Substitutions in a nanobody directed at peroxisomal membrane protein 11C

The target was peroxisomal membrane protein 11C from Scleractinia.

Target sequence: MAESVAEVARVLETYRGREKLMRLLQYASYLASGGLQKLSYESSAGKFRIWAEAISECRTFLRLFDDAAMLSYARDYGTGKEERDKVVRWTNLVDIFCGLTFYPLEHVAWARDKKLLAGKSEKLWDLSLYTWIGSLIACIIRDLWLLRKLQHLQKSRTQLVSDSSGDTQTSSSSRQNQIKYLQRRLIISVIGFTSDLGMAIHWAPAGFLWAGKLSIGTVGLLGTVSSFAELYKYFKPAAALPDEALGSI

Starting nanobody, numbered sequentially along the chain: EVQLQASGGGFVQPGGSLRLSCAASGYSFSLYAMGWFRQAPGKEREFVSAIGSGGGGFTYYADSVKGRFTISRDNSKNTVYLQMNSLRAEDTATYYCAPMPDNEYGYLLGTRRYWGQGTQVTVSS

Structure prediction before any mutation:
């Protein structure tokens, strides 16, 4: 009990860890609200919804302070000229562009809702949503592409291991374990982004696919899945991709 | 722009210890995960260890070094460390460091091929 509390405290002491846990709590609370509503516990369902909405508002406010990090990532990546794989390069550039536009749109929309700026915020919230959808699609394409490259590399490594001597075989087996680690991480990443995309489409203007049609419980489920995917990635550092998967050294 | 200076290698007897350092510059060090890699003569470069950008010390180790090596970082010094204990002859290699995609911001900065000179670790009796 005390060791688990200490580990939770350690995660909460970081901004990224706290944000991930708050996101999980938000969507788990929406899921709980939906479940309680189906069980006819309307008062408890309402309380969970109020709690989730409070977390959502807090997370939106905290994103006002994310611009410096986003700008730093964009500057460090530049035009991606050092990126050898063109699919990875352009999907990353799309994701970065979407992020660079998302934050100003959301911040101005937030400021208009709080009466700090004049004007209506609805279209700005919609535009920020479209940038988020663009980012999700780019990330899904990127991660699926990387999975394809790792699966191809894994096939080549399996053949090499079966054909080669002991020393080469031992080194290749260690590399196979690294490939499997990256594949698992990427699969979980795709699941998370796809769950988020499902929610983003729900919030899109009516008439598009299932926009407006998901229940609070379904939104909660999708958000909980994506939050666990994000927590998995938070606890499992990315290993570098093998040079062969990137096309050349 | 990105510069990675690995140091701290040397000759050591089996069972000995070494501490490697990697000073980084030319990018926003604290926002990225960092990794250690090694390459023995005639073999492919292999992953050794990674540490996340968060302050919590979330780490990952290759099976061959788990329990013997400890990765750490100091963001105030833009430096990542690898404490290597219980060294074996098989750990003989040139060790390299590199930035890697961050867990939160999945950009592949670490796909760059700036391995530098690395630092040589030789474990021999």
């Amino acid at each position: 009990m005390a060791e688990s509390v200490a580990e939770v405290a350690r995660v909460l002491e970081t901004y990224r860890g706290r944000e991930k846990l708050m996101r999980l709590l938000q969507y788990a609370s929406y899921l709980a609200s939906g479940g309680l509503q189906k069980l006819s516990y309307e008062s408890s369902a309402g309380k969970f919804r109020i709690w989730a909405e409070a977390i959502s508002e807090c997370r939106t406010f905290l994103r006002l302070f994310d611009d410096a990090a986003m700008l730093s990532y964009a500057r460090d990546y530049g035009t991606g000229k050092e990126e050898r794989d063109k699919v990875v390069r352009w999907t990353n550039l799309v994701d970065i562009f979407c992020g660079l536009t998302f934050y100003p749109l959301e911040h101005v929309a937030w400021a208009r809702d709080k009466k700090l700026l004049a004007g209506k915020s609805e279209k700005l919230w919609d535009l920020s949503l479209y940038t988020w959808i663009g980012s999700l699609i780019a990330c899904i394409i990127r991660d699926l592409w990387l999975l394809r490259k790792l699966q191809h590399l894994q096939k080549s490594r399996t053949q090499l291991v079966s054909d080669s001597s002991g020393d080469t075989q031992t080194s290749s087996s260690s590399r196979q374990n690294q490939i499997k680690y990256l594949q698992r991480r990427l699969i979980i990443s795709v699941i998370g982004f796809t769950s988020d995309l499902g929610m983003a489409i729900h919030w899109a203007p009516a008439g598009f696919l299932w926009a407006g049609k998901l229940s609070i419980g379904t939104v909660g489920l999708l958000g909980t899945v994506s939050s666990f995917a994000e927590l998995y990635k938070y606890f499992k550092p990315a290993a570098a991709l093998p040079d062969e998967a990137l096309g050349s050294i | 722009e990105v510069q990675l200076q690995a140091s701290g290698g040397g000759f050591v007897q089996p069972g000995g210890s070494l501490r490697l350092s990697c000073a980084a510059s030319g990018y926003s060090f604290s926002l990225y995960a960092m990794g250690w890699f090694r390459q023995a003569p005639g073999k492919e470069r292999e992953f050794v260890s990674a540490i996340g950008s968060g302050g919590g010390g979330f780490t990952y180790y290759a099976d061959s070094v788990k329990g013997r090596f400890t990765i750490s970082r100091d963001n105030s010094k833009n430096t990542v460390y690898l404490q290597m204990n219980s060294l074996r002859a098989e750990d003989t290699a040139t060790y390299y460091c590199a930035p890697m995609p961050d867990n939160e911001y999945g950009y592949l900065l670490g796909t760059r091929r700036y391995w530098g000179q690395g630092t040589q670790v030789t474990v021999s009796s």

All complexes were modelled, and all binding outcomes were predicted from them rather than measured.

In round 1, L to Y at position 108 in CDR3, introduced into the starting design, produced no net change in predicted binding. Both side chains only grazed the target near Y77 and N92, so the ring apparently added little. Leucine was retained.

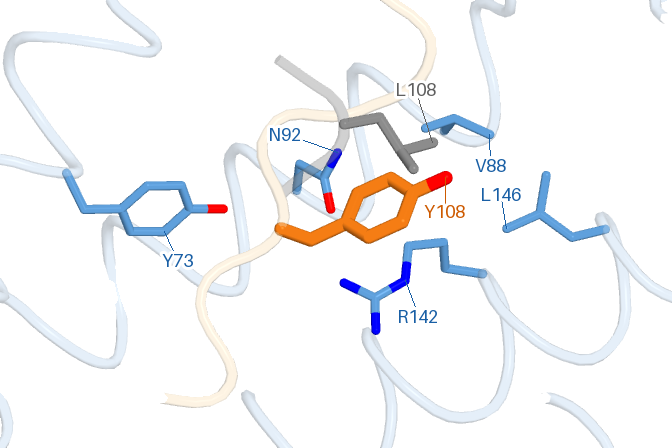
L to Y at position 108 near target Y73, V88 and N92, with the old side chain gray, the new one orange and target residues blue. Here and below, any dashes link polar atoms that lie close in one sampled model; some don't hold up in repeat predictions, and the text doesn't count them.

In round 2, the variant with M to L at position 100 in CDR3 was predicted to be affinity-enhancing and became the running best. Methionine had lain against target A238, A239 and A240, whereas leucine contacted only A240, and binder Y107 lost its hydrogen bond to target D95. These contacts did not explain the gain.

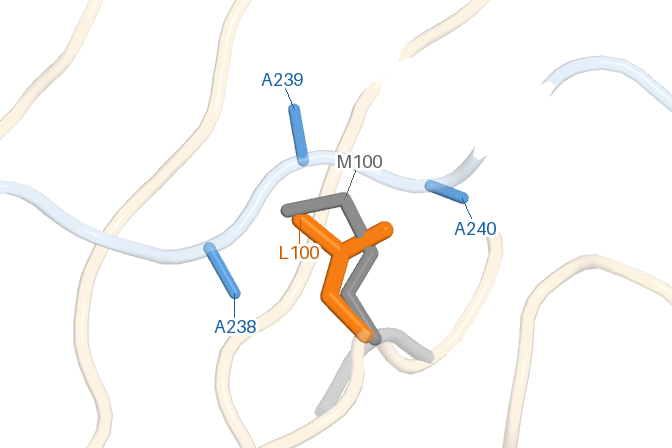
M to L at position 100 beside target A238, A239 and A240.

Given Y to S at position 114 in CDR3 in round 3, binding was expected to be essentially unaltered. The tyrosine's hydrogen bond to target E82 disappeared and serine found no stable partner, suggesting that this bond was dispensable. The substitution was not kept.

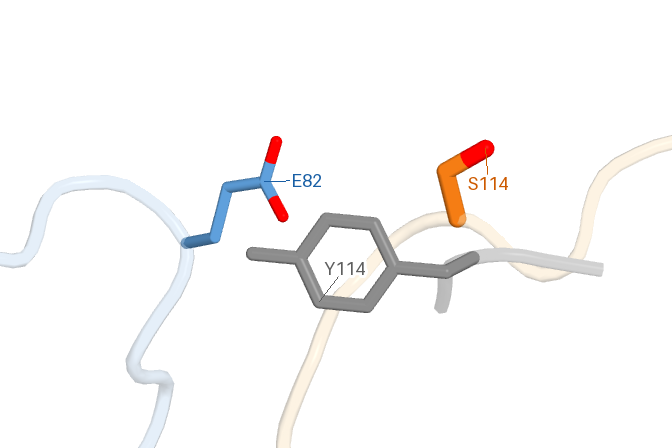
Y to S at position 114 beside target E82.

With Y to L at position 105 in CDR3, the modelled complex of round 4 seemed about as tightly bound. Leucine preserved the contact with target Y73 but not that with R16, so a smaller hydrophobic group appeared sufficient. The running best was unchanged.

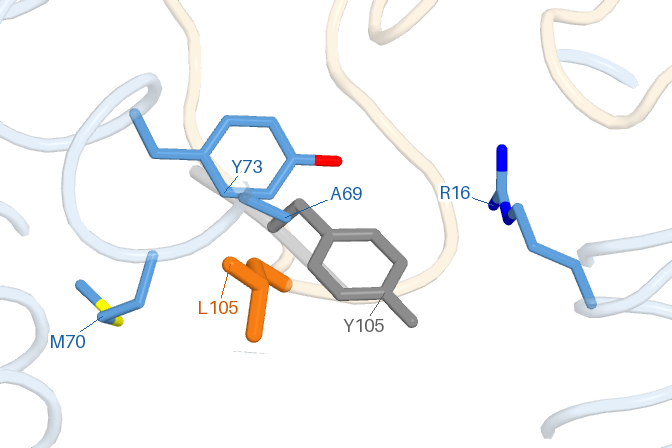
Y to L at position 105 near target R16, A69 and Y73.

Round 5 combined Y to R at position 27 and S to F at position 28 in CDR1 with D to A at position 102 in CDR3. Judged against the running best, these conferred greatly diminished predicted binding and were discarded. No reliable pose emerged. Removing the serine hydroxyl that bonded to target D76, or the aspartate's salt bridge to target R16, may have contributed.

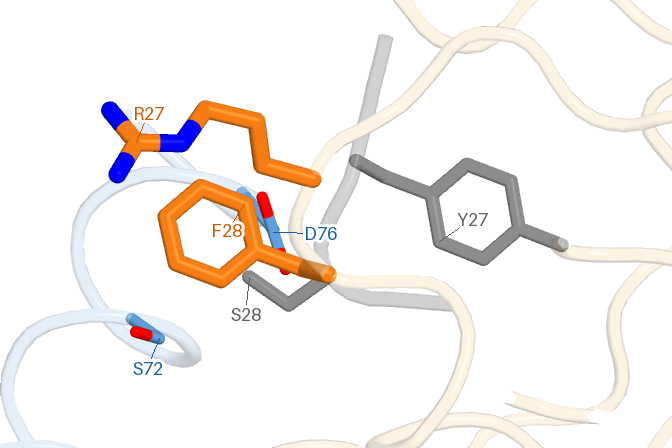
Y to R at position 27 and S to F at position 28, overlaid on the earlier pose near target S72 and D76.

Under N to T at position 103 in CDR3 in round 6, the computed interface became neither stronger nor weaker. Asparagine had only brushed target R185 and K233. Threonine hydrogen-bonded to the former and rested against the latter without evident benefit, and was not adopted.

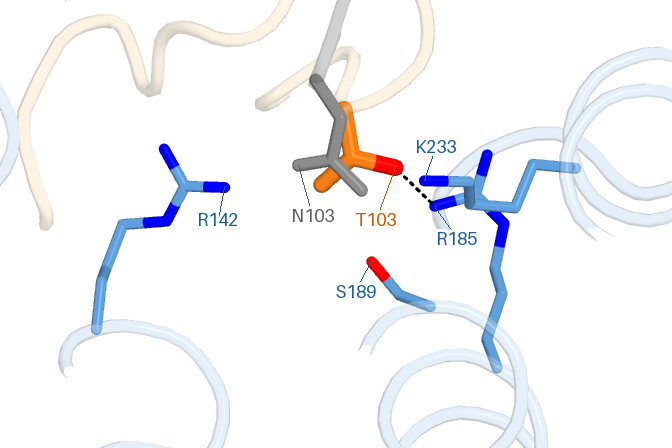
N to T at position 103 near target R185 and K233.

Introduced into the running best in round 7, G to Y at position 56 in CDR2 produced a loss in predicted binding. Tyrosine lay against target R10, E13 and T14, but the glycine's backbone hydrogen bond to R10 was lost. Glycine, which was retained, may have allowed a closer backbone approach.

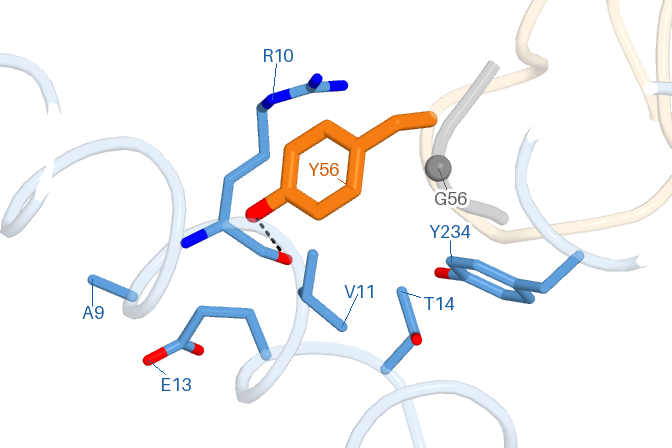
G to Y at position 56 near target R10, E13 and T14.

In round 8, the variant with R to P at position 112 in CDR3 was predicted to be affinity-preserving and was not carried forward. A salt bridge to target E82 gave way to a marginal contact with target D243. Binder R113 gained a hydrogen bond to the E82 backbone, perhaps compensating.

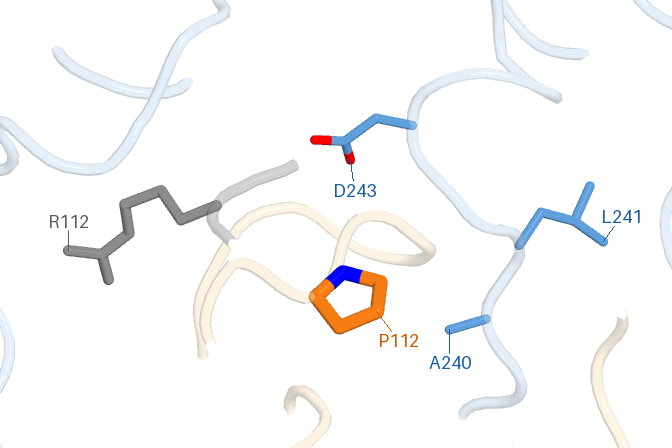
R to P at position 112 near target A240, L241 and D243.

Given G to L at position 56, G to L at position 106 and Y to S at position 107 in round 9, binding was expected to be sharply diminished. Binder L56 exchanged the backbone bond to target R10 for packing against R10 and V11. In CDR3, L106 reached target Y73 and I96, while S107 largely lost the tyrosine's contact with target R142. The added packing apparently could not offset the losses, and the set was dropped.

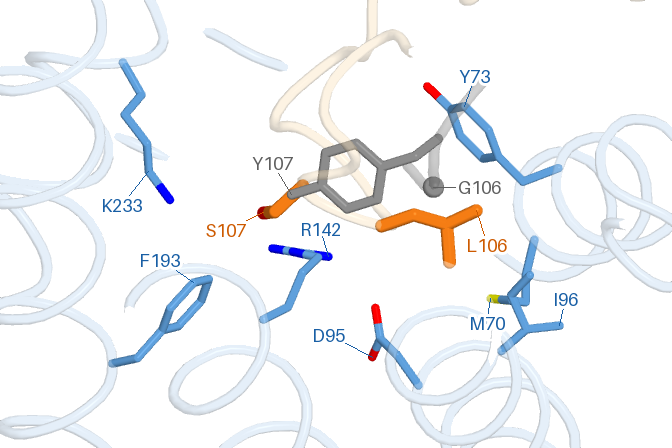
G to L at position 106 and Y to S at position 107 near target Y73, I96 and R142.

With L to W at position 31, G to D at position 56 and L to A at position 100, the modelled complex of round 10 seemed much more loosely bound. In CDR1, W31 still touched target A69 but lost the packing and backbone bond to target Y73. Binder D56 forfeited the bond to target R10, and A100 contacted target A238 instead of A240. No single cause was isolated, and none of the substitutions was kept.

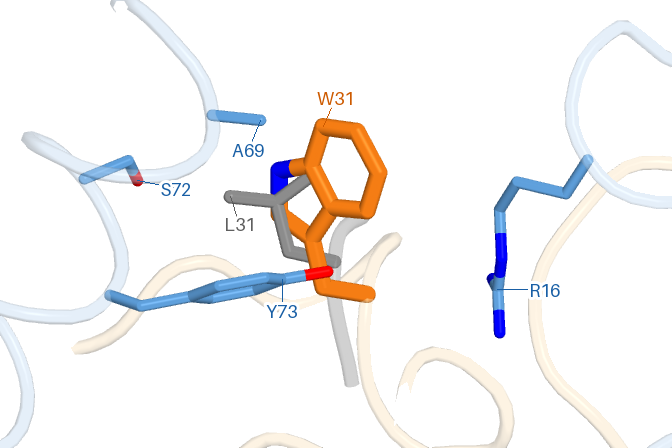
L to W at position 31 near target A69, S72 and Y73.

Round 11 combined S to T at position 28, F to Y at position 58 and L to Y at position 108. Judged against the running best, these conferred improved predicted binding, and all were carried forward. Binder T28 kept the hydrogen bonds to target D76 and added packing against S72. In CDR2, Y58 stayed against target Y234 and F235 while hydrogen-bonding to E7, presumably through its new hydroxyl. Binder Y108, neutral alone in round 1, now met target V88 and N92 and bonded through its backbone to Y73, which binder L31 and Y105 released. The gain could not be assigned to one substitution.

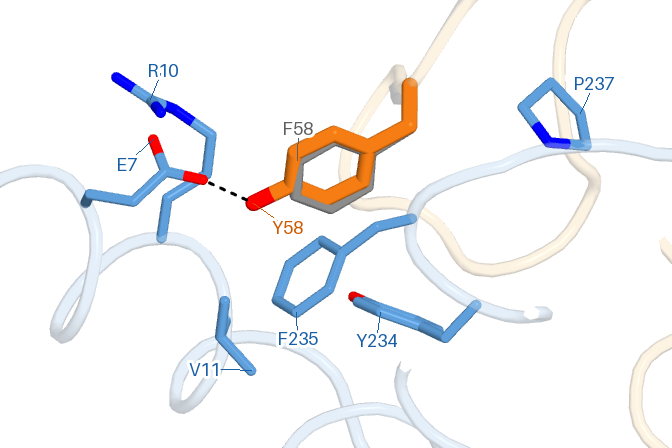
F to Y at position 58 near target E7, Y234 and F235.

Under E to D at position 104 in CDR3 in round 12, the predicted interface was about as strong as before. Glutamate had rested against target R16, whereas the shorter aspartate formed salt bridges with R16 and K20. The cost of desolvating charges may have cancelled their benefit, and glutamate stayed.

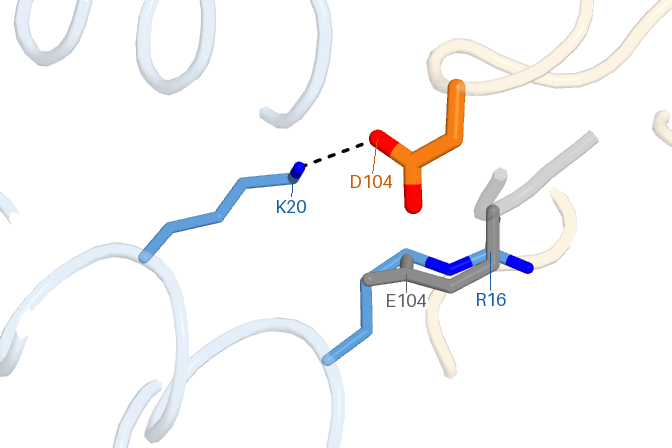
E to D at position 104 near target R16 and K20.

Introduced together in round 13, Y to N at position 27, Y to T at position 32 and L to F at position 100 produced a large loss in predicted binding and were rejected. The variant could not be placed reliably. Both CDR1 tyrosines had contacted target D76, with Y32 also hydrogen-bonding to it and touching target Y73. Their removal, or crowding by phenylalanine near target A238, was a plausible cause.

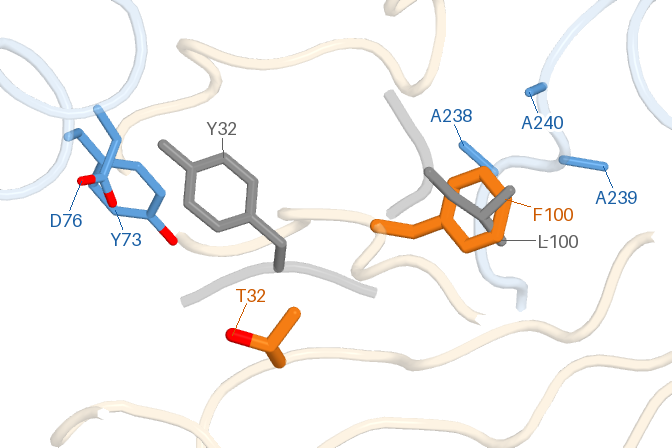
Y to T at position 32 and L to F at position 100, with target Y73, D76 and A238.

In round 14, the variant with Y to F at position 58, G to L at position 106 and Y to Q at position 107 was predicted to be affinity-lowering and was set aside. Binder F58 kept its packing but lost the hydrogen bond to target E7. Binder Q107 held target Y73 but released M70 and D95, although L106 reached the latter. Either loss could have mattered.

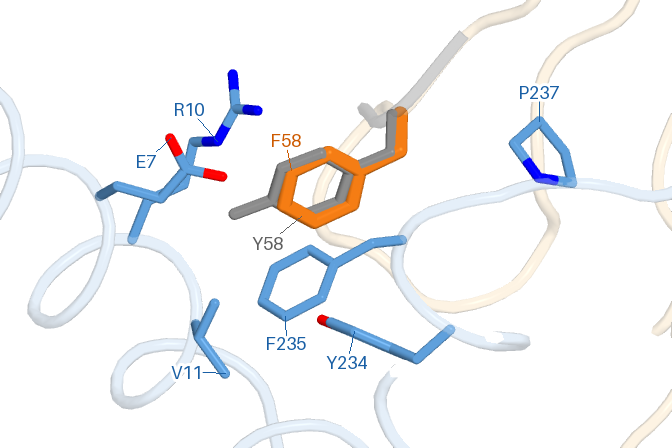
Y to F at position 58 near target E7, R10, Y234 and F235.

Given Y to I at position 32, S to R at position 53 and L to V at position 100 in round 15, binding was expected to be greatly diminished. The pose shifted, isoleucine lost the tyrosine's hold on target Y73 and D76, and valine only skimmed target A238 and A240. In CDR2, where serine had had no stable partner, R53 met target R16, probably with charge repulsion. The running best stood.

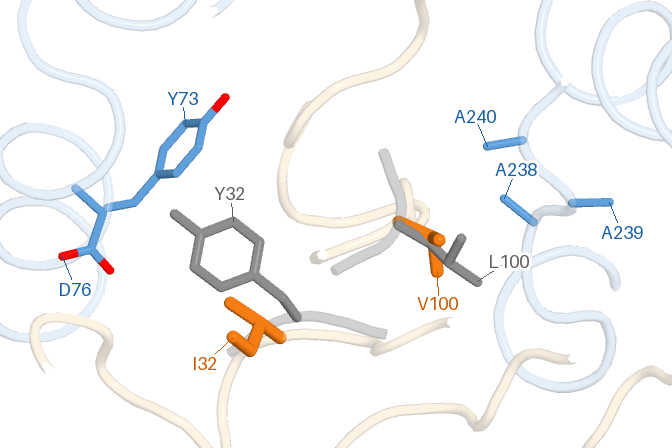
Y to I at position 32 and L to V at position 100, with target Y73, D76, A238 and A240.

The best design overall came from round 11 and carried T28, Y58, L100 and Y108. Its interface was modelled with confidence, and its predicted binding was far better than that of the starting nanobody.

Final sequence: EVQLQASGGGFVQPGGSLRLSCAASGYTFSLYAMGWFRQAPGKEREFVSAIGSGGGGYTYYADSVKGRFTISRDNSKNTVYLQMNSLRAEDTATYYCAPLPDNEYGYYLGTRRYWGQGTQVTVSS

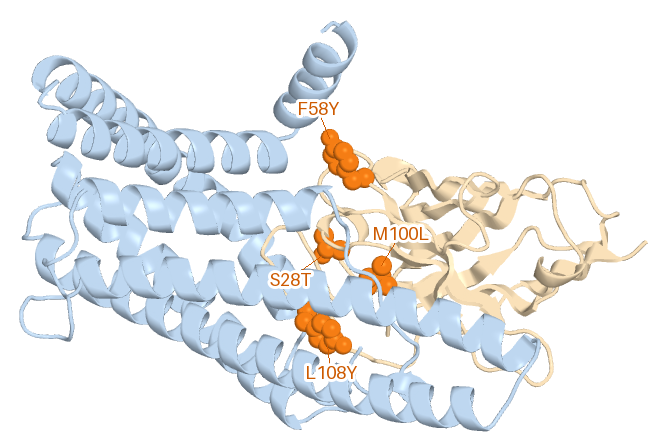
The final complex, with the target pale blue, the binder pale orange and the substituted side chains as orange spheres.

Overall, the predictions favored leucine at binder position 100, against the target's A238 to A240 loop, the only gain traced to a single substitution. As a group, they favored a small hydroxyl-bearing threonine at 28 for target S72 and D76, tyrosine at 58 for target E7, Y234 and F235, and tyrosine at 108 for target V88 and N92. Tyrosines at 32 and 107, around target Y73, appeared worth preserving, although the evidence came from combined substitutions. Every variant that replaced binder G56 fared worse, as did the combinations with leucine at 106 or with arginine at 53 facing target R16. Positions 105, 112 and 114 tolerated the replacements tried, and extra polar contacts at 103 or 104 brought no predicted advantage.